Target, a DUF6972 domain-containing protein from Cyanophyceae: MSLENLARNDQRYIDRHLRGTQQMQRELSRTGSADVFVDEAMLRWVEQKLLQNVIFTGRVRGADQYGYLFNDVIGYRIDLKGSEIPLCYGELKIKDGRYHAIPRTKASY

Starting antibody Fv, with heavy (HC) and light (LC) chains each numbered sequentially: VH: QVQLKESGPGLVAPSQSLSITCTVSGFSLTNHVVNWIRQPPGKGLEWLGMIVVVGGTTYNSALKSRLSITKDNSKSQVFLKMNSLQTDDTARYYCAREANDEFAREAFDYWGQGTLVTVSA VL: DIQMTQTTSSLSASLGDRVTISCRASHDIDDELNWYQQKPDGTLKLLIYYASSLDSGVPSRFSGSGSGTDYSLTISNLEQEDVATYFCQQAFTWVATFGGGTKLEIK

Folding the sequences together gives this model.
């Protein structure tokens, strides 16, 4: 596995996981929930931790994914009623030399 | 294996209603948006509408007054109803799943084979 | 609604050729452009999403490019199995719209 020469993904993929963005609102409306980091600083910190601590969890639709269960809340799942549940699992997805991080409850498959 | 299969009436008289069922397998309707698309013979693809995970719908504005999309998650079925059929509604009708992974979201990653509906007197 | 235009409705080429199919949007769609292949029997398959990302299992001779309002699908080393109609589709708005299709034939 080579993590060299990776670039951050397009901003739209990142914004989906930040509160108040158009991408977050679109996700919430279409799926009934949105998974967001507590803030952009946490998103950036999780990205770097995952790039440094690569625990491969699988390959889905041509993207390699890596994950880690953090000891603290890194994000929240928001529903249409405004309820939030804490997320502690960070996932990094890599495709075509590009990456971004996602807060989750567990590894995706 | 992910599959979608349309089942419809084949032949329908003008002014009648069309009902098509999309039966899905290999995925859950609680995780994927489903779209309906039609193709008149020899012509291009026309998007009809979609039903999102939580059950909300959006329709092609030109056809909205005649369309209804519903689903039954427990039966893995999505339903298309179209009222007031005319001969120019003759088409192959497809259901298609949206991808829900981080990269391919909102792309139609799996399609049914389509069912031909002919509207003829 | 965003109009999608594929100016070329039919294209004829030889085996091994490199062909390019164009698609233009009426508005900037920020690379939210998908390409589909429809085989002669009517079956549809996703080829490319987000303008240039190849779907899993699609041969590498297919590639997508473009930005803003102008997009292209390129097929290198044309093979008999590539005989199909190719559609672009924008995913920028809630209302999906398709180009009119480009039918590719072997001469």
């Amino acid at each position: 596995m080579s993590l060299e020469n990776l670039a951050r993904n397009d901003q739209r993929y990142i914004d989906r996981h930040l509160r108040g963005t158009q991408q977050m609102q679109r996700e919430l409306s279409r799926t009934g929930s949105a998974d967001v980091f507590v803030d952009e600083a946490m998103l950036r910190w999780v990205e770097q931790k995952l790039l440094q601590n690569v625990i491969f969890t699988g390959r889905v639709r041509g993207a390699d994914q890596y994950g880690y269960l953090f000891n603290d809340v890194i994000g929240y799942r928001i529903d249409l009623k405004g309820s939030e549940i804490p997320l502690c699992y960070g996932e990094l997805k890599i495709k075509d030399g590009r990456y971004h991080a996602i807060p989750r409850t567990k590894a995706s498959y | 294996q992910v599959q979608l299969k349309e089942s419809g009436p084949g032949l329908v008289a003008p002014s009648q209603s069309l009902s098509i069922t999309c039966t899905v397998s290999g995925f859950s309707l609680t995780n994927h948006v489903v779209n309906w698309i039609r193709q008149p013979p020899g012509k291009g693809l026309e998007w009809l509408g979609m039903i999102v995970v939580v059950g909300g719908t959006t329709y092609n504005s030109a056809l909205k007054s005649r369309l209804s999309i519903t689903k039954d998650n427990s039966k893995s079925q999505v339903f298309l109803k179209m009222n007031s059929l005319q001969t120019d509604d003759t088409a192959r009708y497809y259901c298609a799943r949206e991808a829900n992974d981080e990269f391919a979201r909102e792309a139609f990653d799996y399609w049914g084979q389509g069912t031909l509906v002919t509207v003829s007197a | 609604d965003i109009q999608m235009t594929q100016t070329t409705s039919s294209l004829s080429a030889s085996l091994g050729d490199r062909v390019t199919i164009s698609c233009r949007a009426s508005h900037d769609i920020d690379d939210e452009l998908n390409w589909y292949q429809q085989k002669p029997d009517g079956t549809l398959k996703l080829l490319i999403y987000y303008a240039s990302s190849l779907d899993s299992g699609v041969p590498s001779r297919f590639s997508g490019s473009g930005s803003g309002t102008d997009y292209s699908l390129t097929i290198s080393n044309l093979e008999q199995e590539d005989v199909a109609t190719y559609f672009c589709q924008q995913a920028f708005t809630w209302v999906a719209t398709f180009g009119g299709g480009t039918k590719l034939e072997i001469k």

All structures here are predicted, and every outcome is inferred from them rather than measured.

## Candidate 1

HC R105→E, in CDR-H3, is predicted to be harmful. The arginine forms a salt bridge with target E27 but lies against the like-charged R16. Glutamate might suit R16 while repelling E27, although no reliable complex emerges to show this. The starting design remains the template.

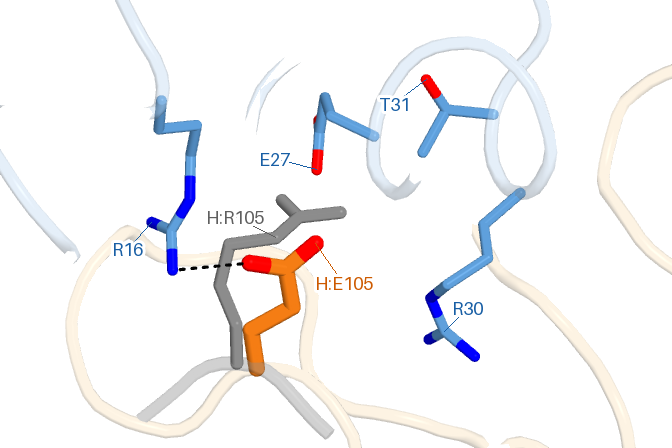
HC R105→E, with the old side chain gray, the new one orange, and target R16, E27, R30 and T31 blue. Each close-up shows one of several predicted models, with close polar atoms joined by dashes; the text counts only contacts that most of the models share.

## Candidate 2

The CDR-L3 change LC F92→W is also predicted to be harmful and is dropped. Phenylalanine bonds to target R26 only through the backbone, and the tryptophan variant cannot be placed with confidence. The contacts do not explain the loss.

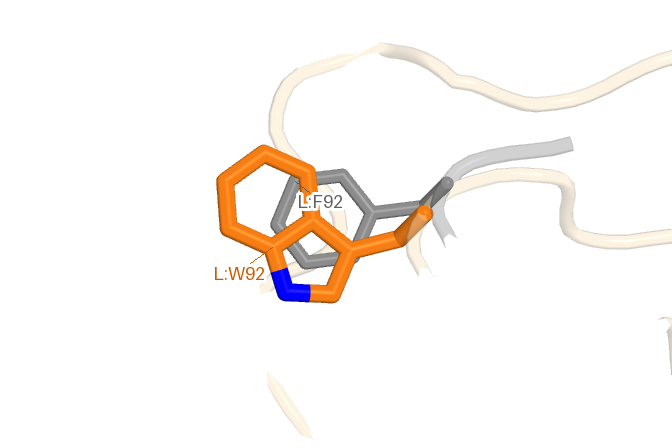
LC F92→W, with no target residue near enough to draw.

## Candidate 3

HC R105→F is predicted to be helpful and enters the template. The bridge to target E27 goes, but the ring rests against R12, Y13 and R16. Removing a positive charge beside R16 while broadening the packing probably outweighs both that loss and some lost contact between HC E102 and target R16 and H100.

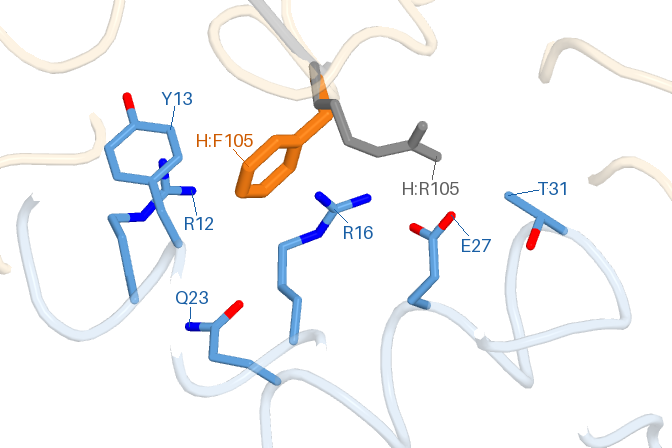
HC R105→F among target R12, Y13, R16, Q23, E27 and T31.

## Candidate 4

Together, HC V52→T / LC L54→D, in CDR-H2 and CDR-L2, are predicted to be helpful, and both are kept. Threonine lies against target R30 as valine does, and aspartate retains the backbone hydrogen bond to K95, while HC M50 loses contact with R30. More polar residues may suit these basic neighbours, but no new contact explains the gain.

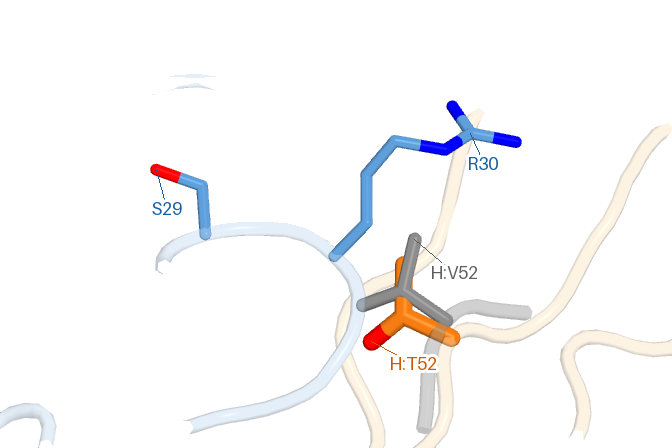
HC V52→T beside target S29 and R30.

## Candidate 5

HC E102→G / LC Y49→T, in CDR-H3 and the LC framework, is predicted to be very harmful. In the template, glutamate bridges target R16 and R104 and hydrogen-bonds to H17 and H100, while tyrosine bonds to K95. The smaller replacements presumably cannot reach these partners, and no dependable pose results. Neither is kept.

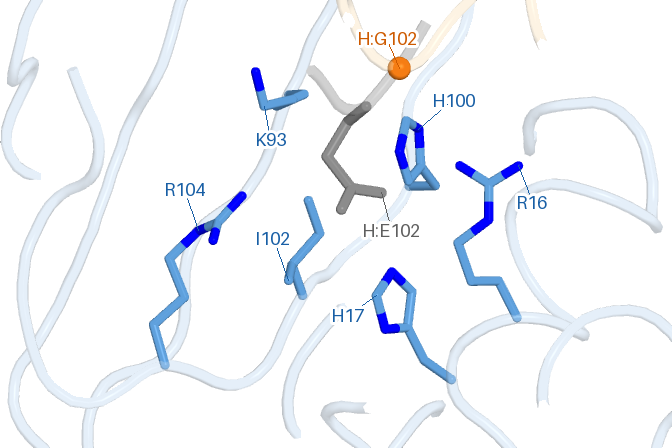
HC E102→G with target R16, H17, K93, H100, I102 and R104.

## Candidate 6

The combination HC E102→D / HC F103→L / LC E32→S / LC A96→H is predicted to be helpful and becomes the template. In CDR-H3, aspartate keeps the links to target R16 and H17, gives up R104 and K93, and bonds to H100 through the backbone. Leucine retains the backbone bond to target Y13 but trades packing against Y13, K95 and H100 for V60 and R61.

In CDR-L1, serine replaces a salt bridge to target R12 with a hydrogen bond, while the CDR-L3 histidine only grazes R26. LC Y49 also gains contact with target R61, and LC T93 a backbone bond to R26. A better fit around R61 may contribute, but no single change can be credited.

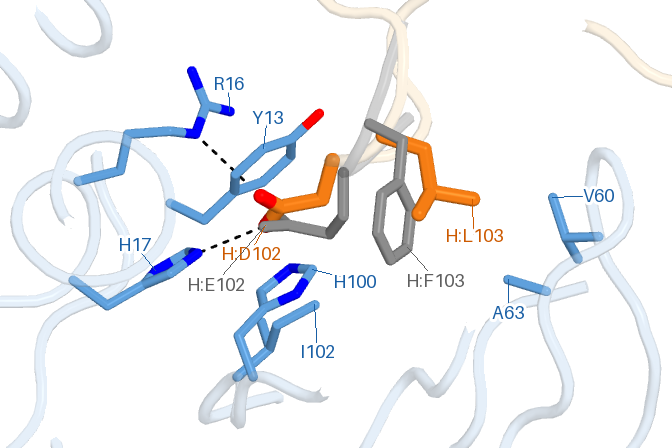
HC E102→D / HC F103→L with target Y13, R16, H17, V60, A63, H100 and I102.

## Candidate 7

A strongly harmful effect is predicted for HC T52→G / HC V54→L / HC D101→G / LC H96→S, so the template stands. There, HC T52 and V54 meet target R30 and L80, HC D101 in CDR-H3 bridges R61, and LC H96 makes little contact. The variant has no trustworthy pose, perhaps because the glycines remove contacts and loosen their loops.

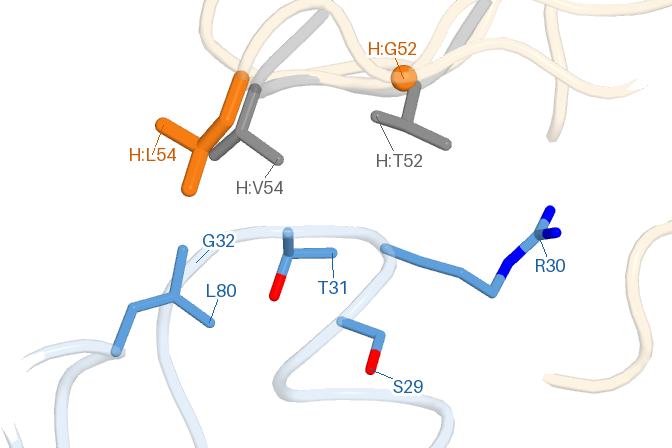
HC V54→L / HC T52→G, overlaid on the template's pose, with target S29, R30, T31, G32 and L80.

## Candidate 8

HC D102→P / LC F92→V is predicted to be very harmful and is discarded. Proline lacks both the charge that pairs aspartate with target R16 and a backbone NH, and it may disturb the backbone bond to H100. The modelled complex is too uncertain to show whether valine preserves the backbone bond to target R26.

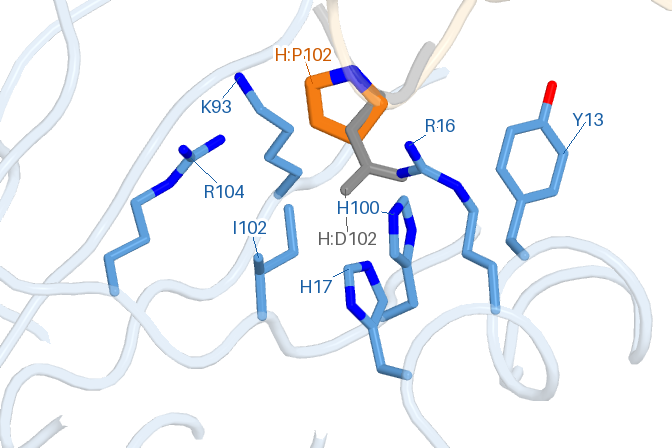
HC D102→P with target Y13, R16, H17, K93, H100, I102 and R104.

## Candidate 9

Predicted to be strongly harmful, HC T52→I / HC D101→N / HC L103→F / HC F105→I is not adopted. HC I52 still meets target R30, and HC F103 resumes its earlier contacts. Asparagine touches target R61 without a salt bridge, and HC I105 reaches R16 but not R12 or Y13. HC A104 and LC Y49 also leave R61. Lost charge pairing and reduced packing could both matter.

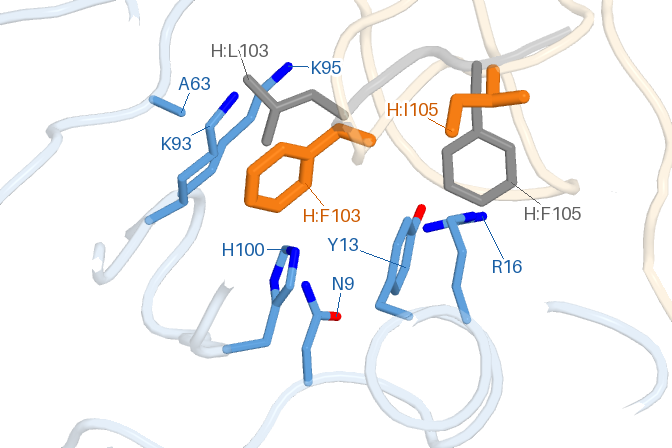
HC L103→F / HC F105→I with target N9, Y13, R16, A63, K93, K95 and H100.

## Candidate 10

HC V54→G is predicted to be harmless but brings no gain, so valine stays. Packing against target L80 dwindles to a light touch, while HC V33 gains contact with R30 and HC D102 a hydrogen bond to H100. The L80 contact appears dispensable.

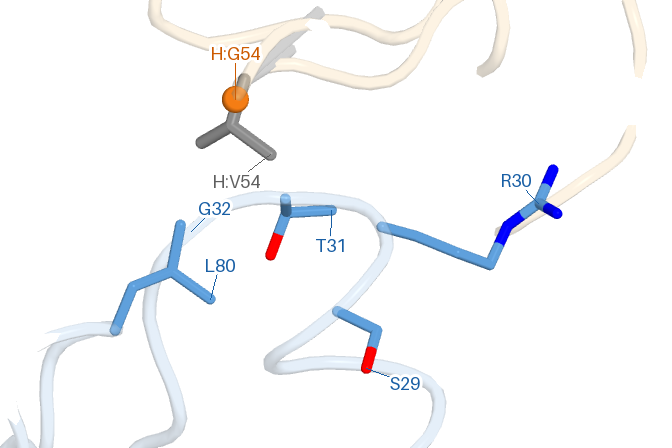
HC V54→G near target S29, R30, T31, G32 and L80.

## Candidate 11

The pair HC E106→D / LC D54→Y is predicted to be very harmful and is dropped. The CDR-H3 glutamate bridges target R12, R26 and R30. The shorter aspartate still bridges R26 and R30, but no longer packs against them and loses R12, suggesting that reach matters. Tyrosine keeps the backbone bond to target K95, though removing an acid there may also cost something.

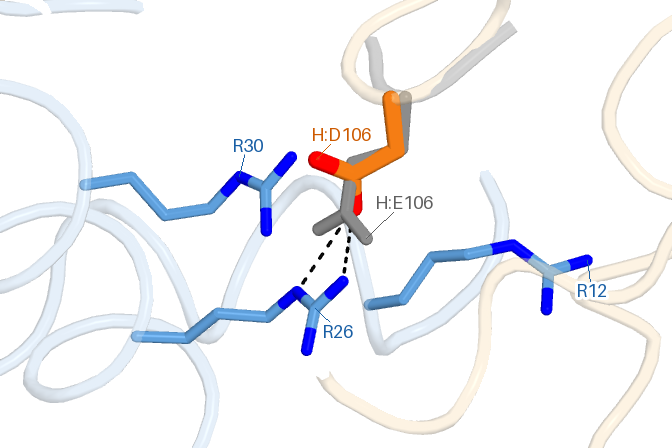
HC E106→D with target R12, R26 and R30.

## Candidate 12

For HC A104→S / HC E106→L / LC D55→E / LC T93→Q, the predicted effect is strongly harmful, leaving the template unchanged. Originally, the CDR-H3 alanine and CDR-L2 aspartate engage target R61, and the CDR-L3 threonine bonds to R26 through the backbone. Leucine cannot replace the salt bridges of HC E106, a plausible cause, but no reliable pose is available to check.

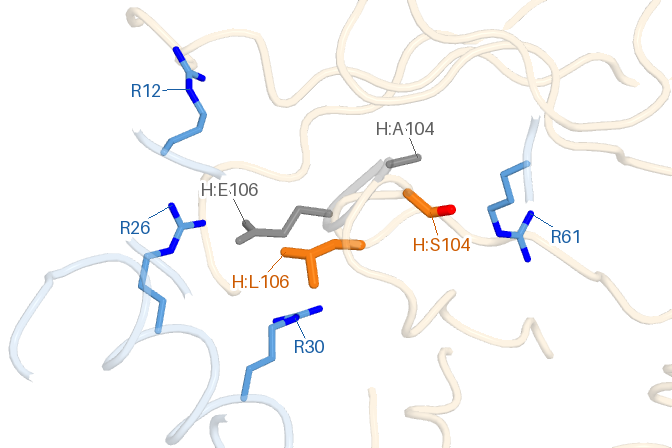
HC E106→L / HC A104→S with target R12, R26, R30 and R61.

## Candidate 13

LC F92→Y is predicted to be harmless, with no advantage, and the template keeps phenylalanine. The backbone bond to target R26 persists, and the added hydroxyl finds no target partner. This tolerance does not extend to tryptophan, as candidate 2 shows.

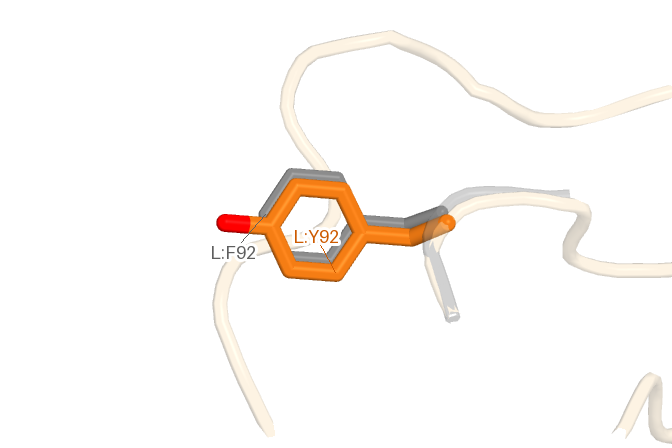
LC F92→Y, with no target residue within drawing distance.

## Candidate 14

In CDR-L2, LC Y50→R / LC D55→H is predicted to be very harmful and is rejected. Tyrosine lies against target D10, R12 and Y13. Arginine gains a bridge to D10 but brings positive charge beside R12. Histidine loses the aspartate's bridge to target R61, which also parts from HC L103 and A104. A more positive loop probably suits this basic surface poorly.

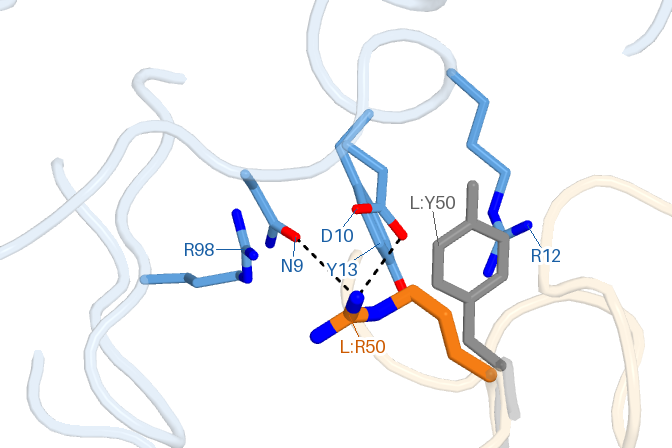
LC Y50→R with target N9, D10, R12, Y13 and R98.

## Candidate 15

HC V33→S / HC R97→Y / LC D31→S / LC Y49→H is predicted to be strongly harmful, and none is retained. The set removes like-charge pairings of HC R97 (CDR-H3) with target R61 and LC D31 (CDR-L1) with target D10, yet yields no convincing complex. HC V33, in CDR-H1, only brushes target R30. Replacing LC Y49, which engages target R61 and K95, may matter more, but its effect is not isolated.

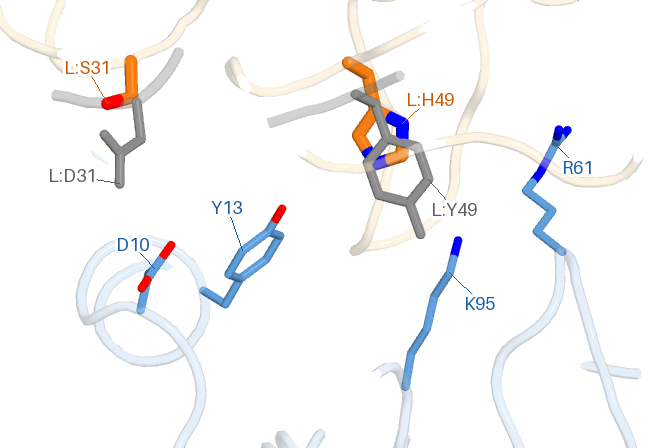
LC Y49→H / LC D31→S with target D10, Y13, R61 and K95.

## Candidate 16

A very harmful outcome is predicted for HC D102→R / LC Y50→A, so the template holds. Arginine exchanges the bridge to target R16 for bridges to E27 and D35, but approaches the positive R104. Alanine scarcely reaches target R12 and Y13, where tyrosine packs. The new bridges apparently cannot offset these costs.

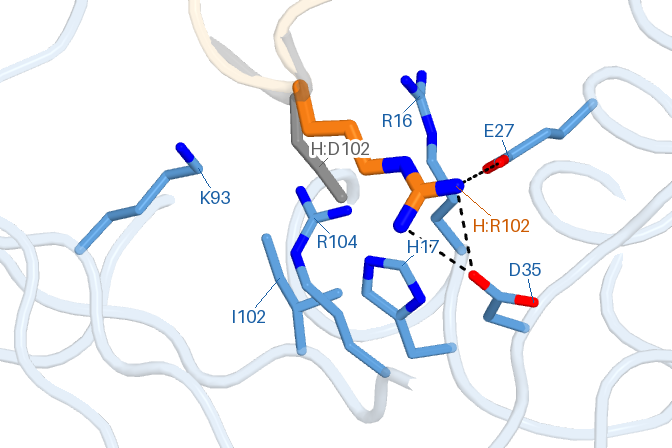
HC D102→R with target R16, H17, E27, D35, K93, I102 and R104.

## Candidate 17

HC F105→L / LC S32→E is predicted to be harmless but no better, and is not carried forward. Leucine keeps the packing against target Y13 and R16 but loses R12, as does LC Y50. Glutamate meanwhile replaces serine's hydrogen bond to R12 with packing and a salt bridge. These effects may cancel.

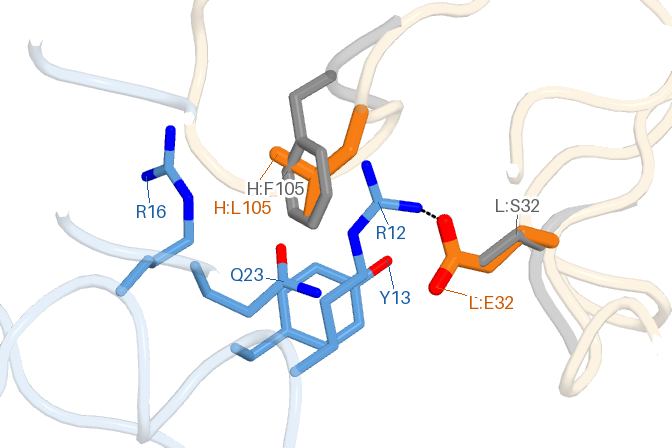
HC F105→L / LC S32→E with target R12, Y13, R16 and Q23.

## Candidate 18

HC D109→P / LC D55→N, in CDR-H3 and CDR-L2, is predicted to be very harmful and is discarded. Both aspartates bridge target R61, whereas proline merely rests against it and asparagine hardly reaches it. HC L103 and A104 lose R61 too, suggesting that the acids hold it in place for packing.

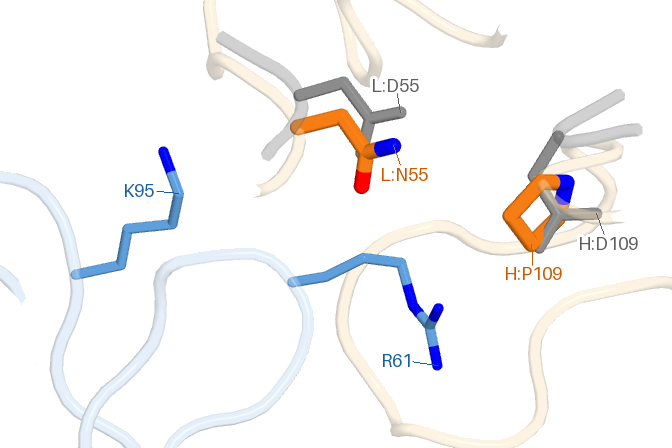
HC D109→P / LC D55→N with target R61 and K95.

## Final design and target preferences

The best design is candidate 6, which is predicted to bind far better than the start. It carries HC V52→T / HC E102→D / HC F103→L / HC R105→F / LC E32→S / LC L54→D / LC A96→H.

Final sequence: VH: QVQLKESGPGLVAPSQSLSITCTVSGFSLTNHVVNWIRQPPGKGLEWLGMITVVGGTTYNSALKSRLSITKDNSKSQVFLKMNSLQTDDTARYYCAREANDDLAFEAFDYWGQGTLVTVSA VL: DIQMTQTTSSLSASLGDRVTISCRASHDIDDSLNWYQQKPDGTLKLLIYYASSDDSGVPSRFSGSGSGTDYSLTISNLEQEDVATYFCQQAFTWVHTFGGGTKLEIK

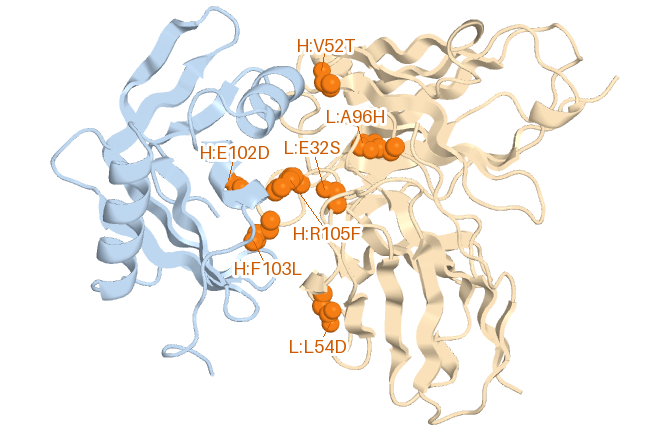
The whole final complex, with the target pale blue, the binder pale orange and side chains that differ from the start as orange spheres.

The predictions favor an acidic binder for this arginine-rich surface, with CDR-H3 carrying much of the interface. HC D101, HC D109 and LC D55 surround target R61. An acid at HC 102 pairs with target R16, HC E98 pairs with R30, and the long glutamate at HC 106 reaches R12, R26 and R30.

Between these charges, the predictions favor uncharged packing residues: leucine at HC 103, tyrosines at LC 49 and 50, and phenylalanine at HC 105, the only gain traced to a single change. Leucine there is tolerated alongside LC E32. Backbone bonds from HC V53 to target R30 and from LC 91–93 to target R26 complete the site, while HC 54 accepts glycine and LC 92 tyrosine.

The predictions disfavor either charge tried at HC 105 and tryptophan at LC 92. On the less direct evidence of combined changes, they also disfavor neutralizing the acids around target R61, shortening HC E106, replacing the two LC tyrosines, and putting glycine, proline or arginine in place of CDR-H3 acids.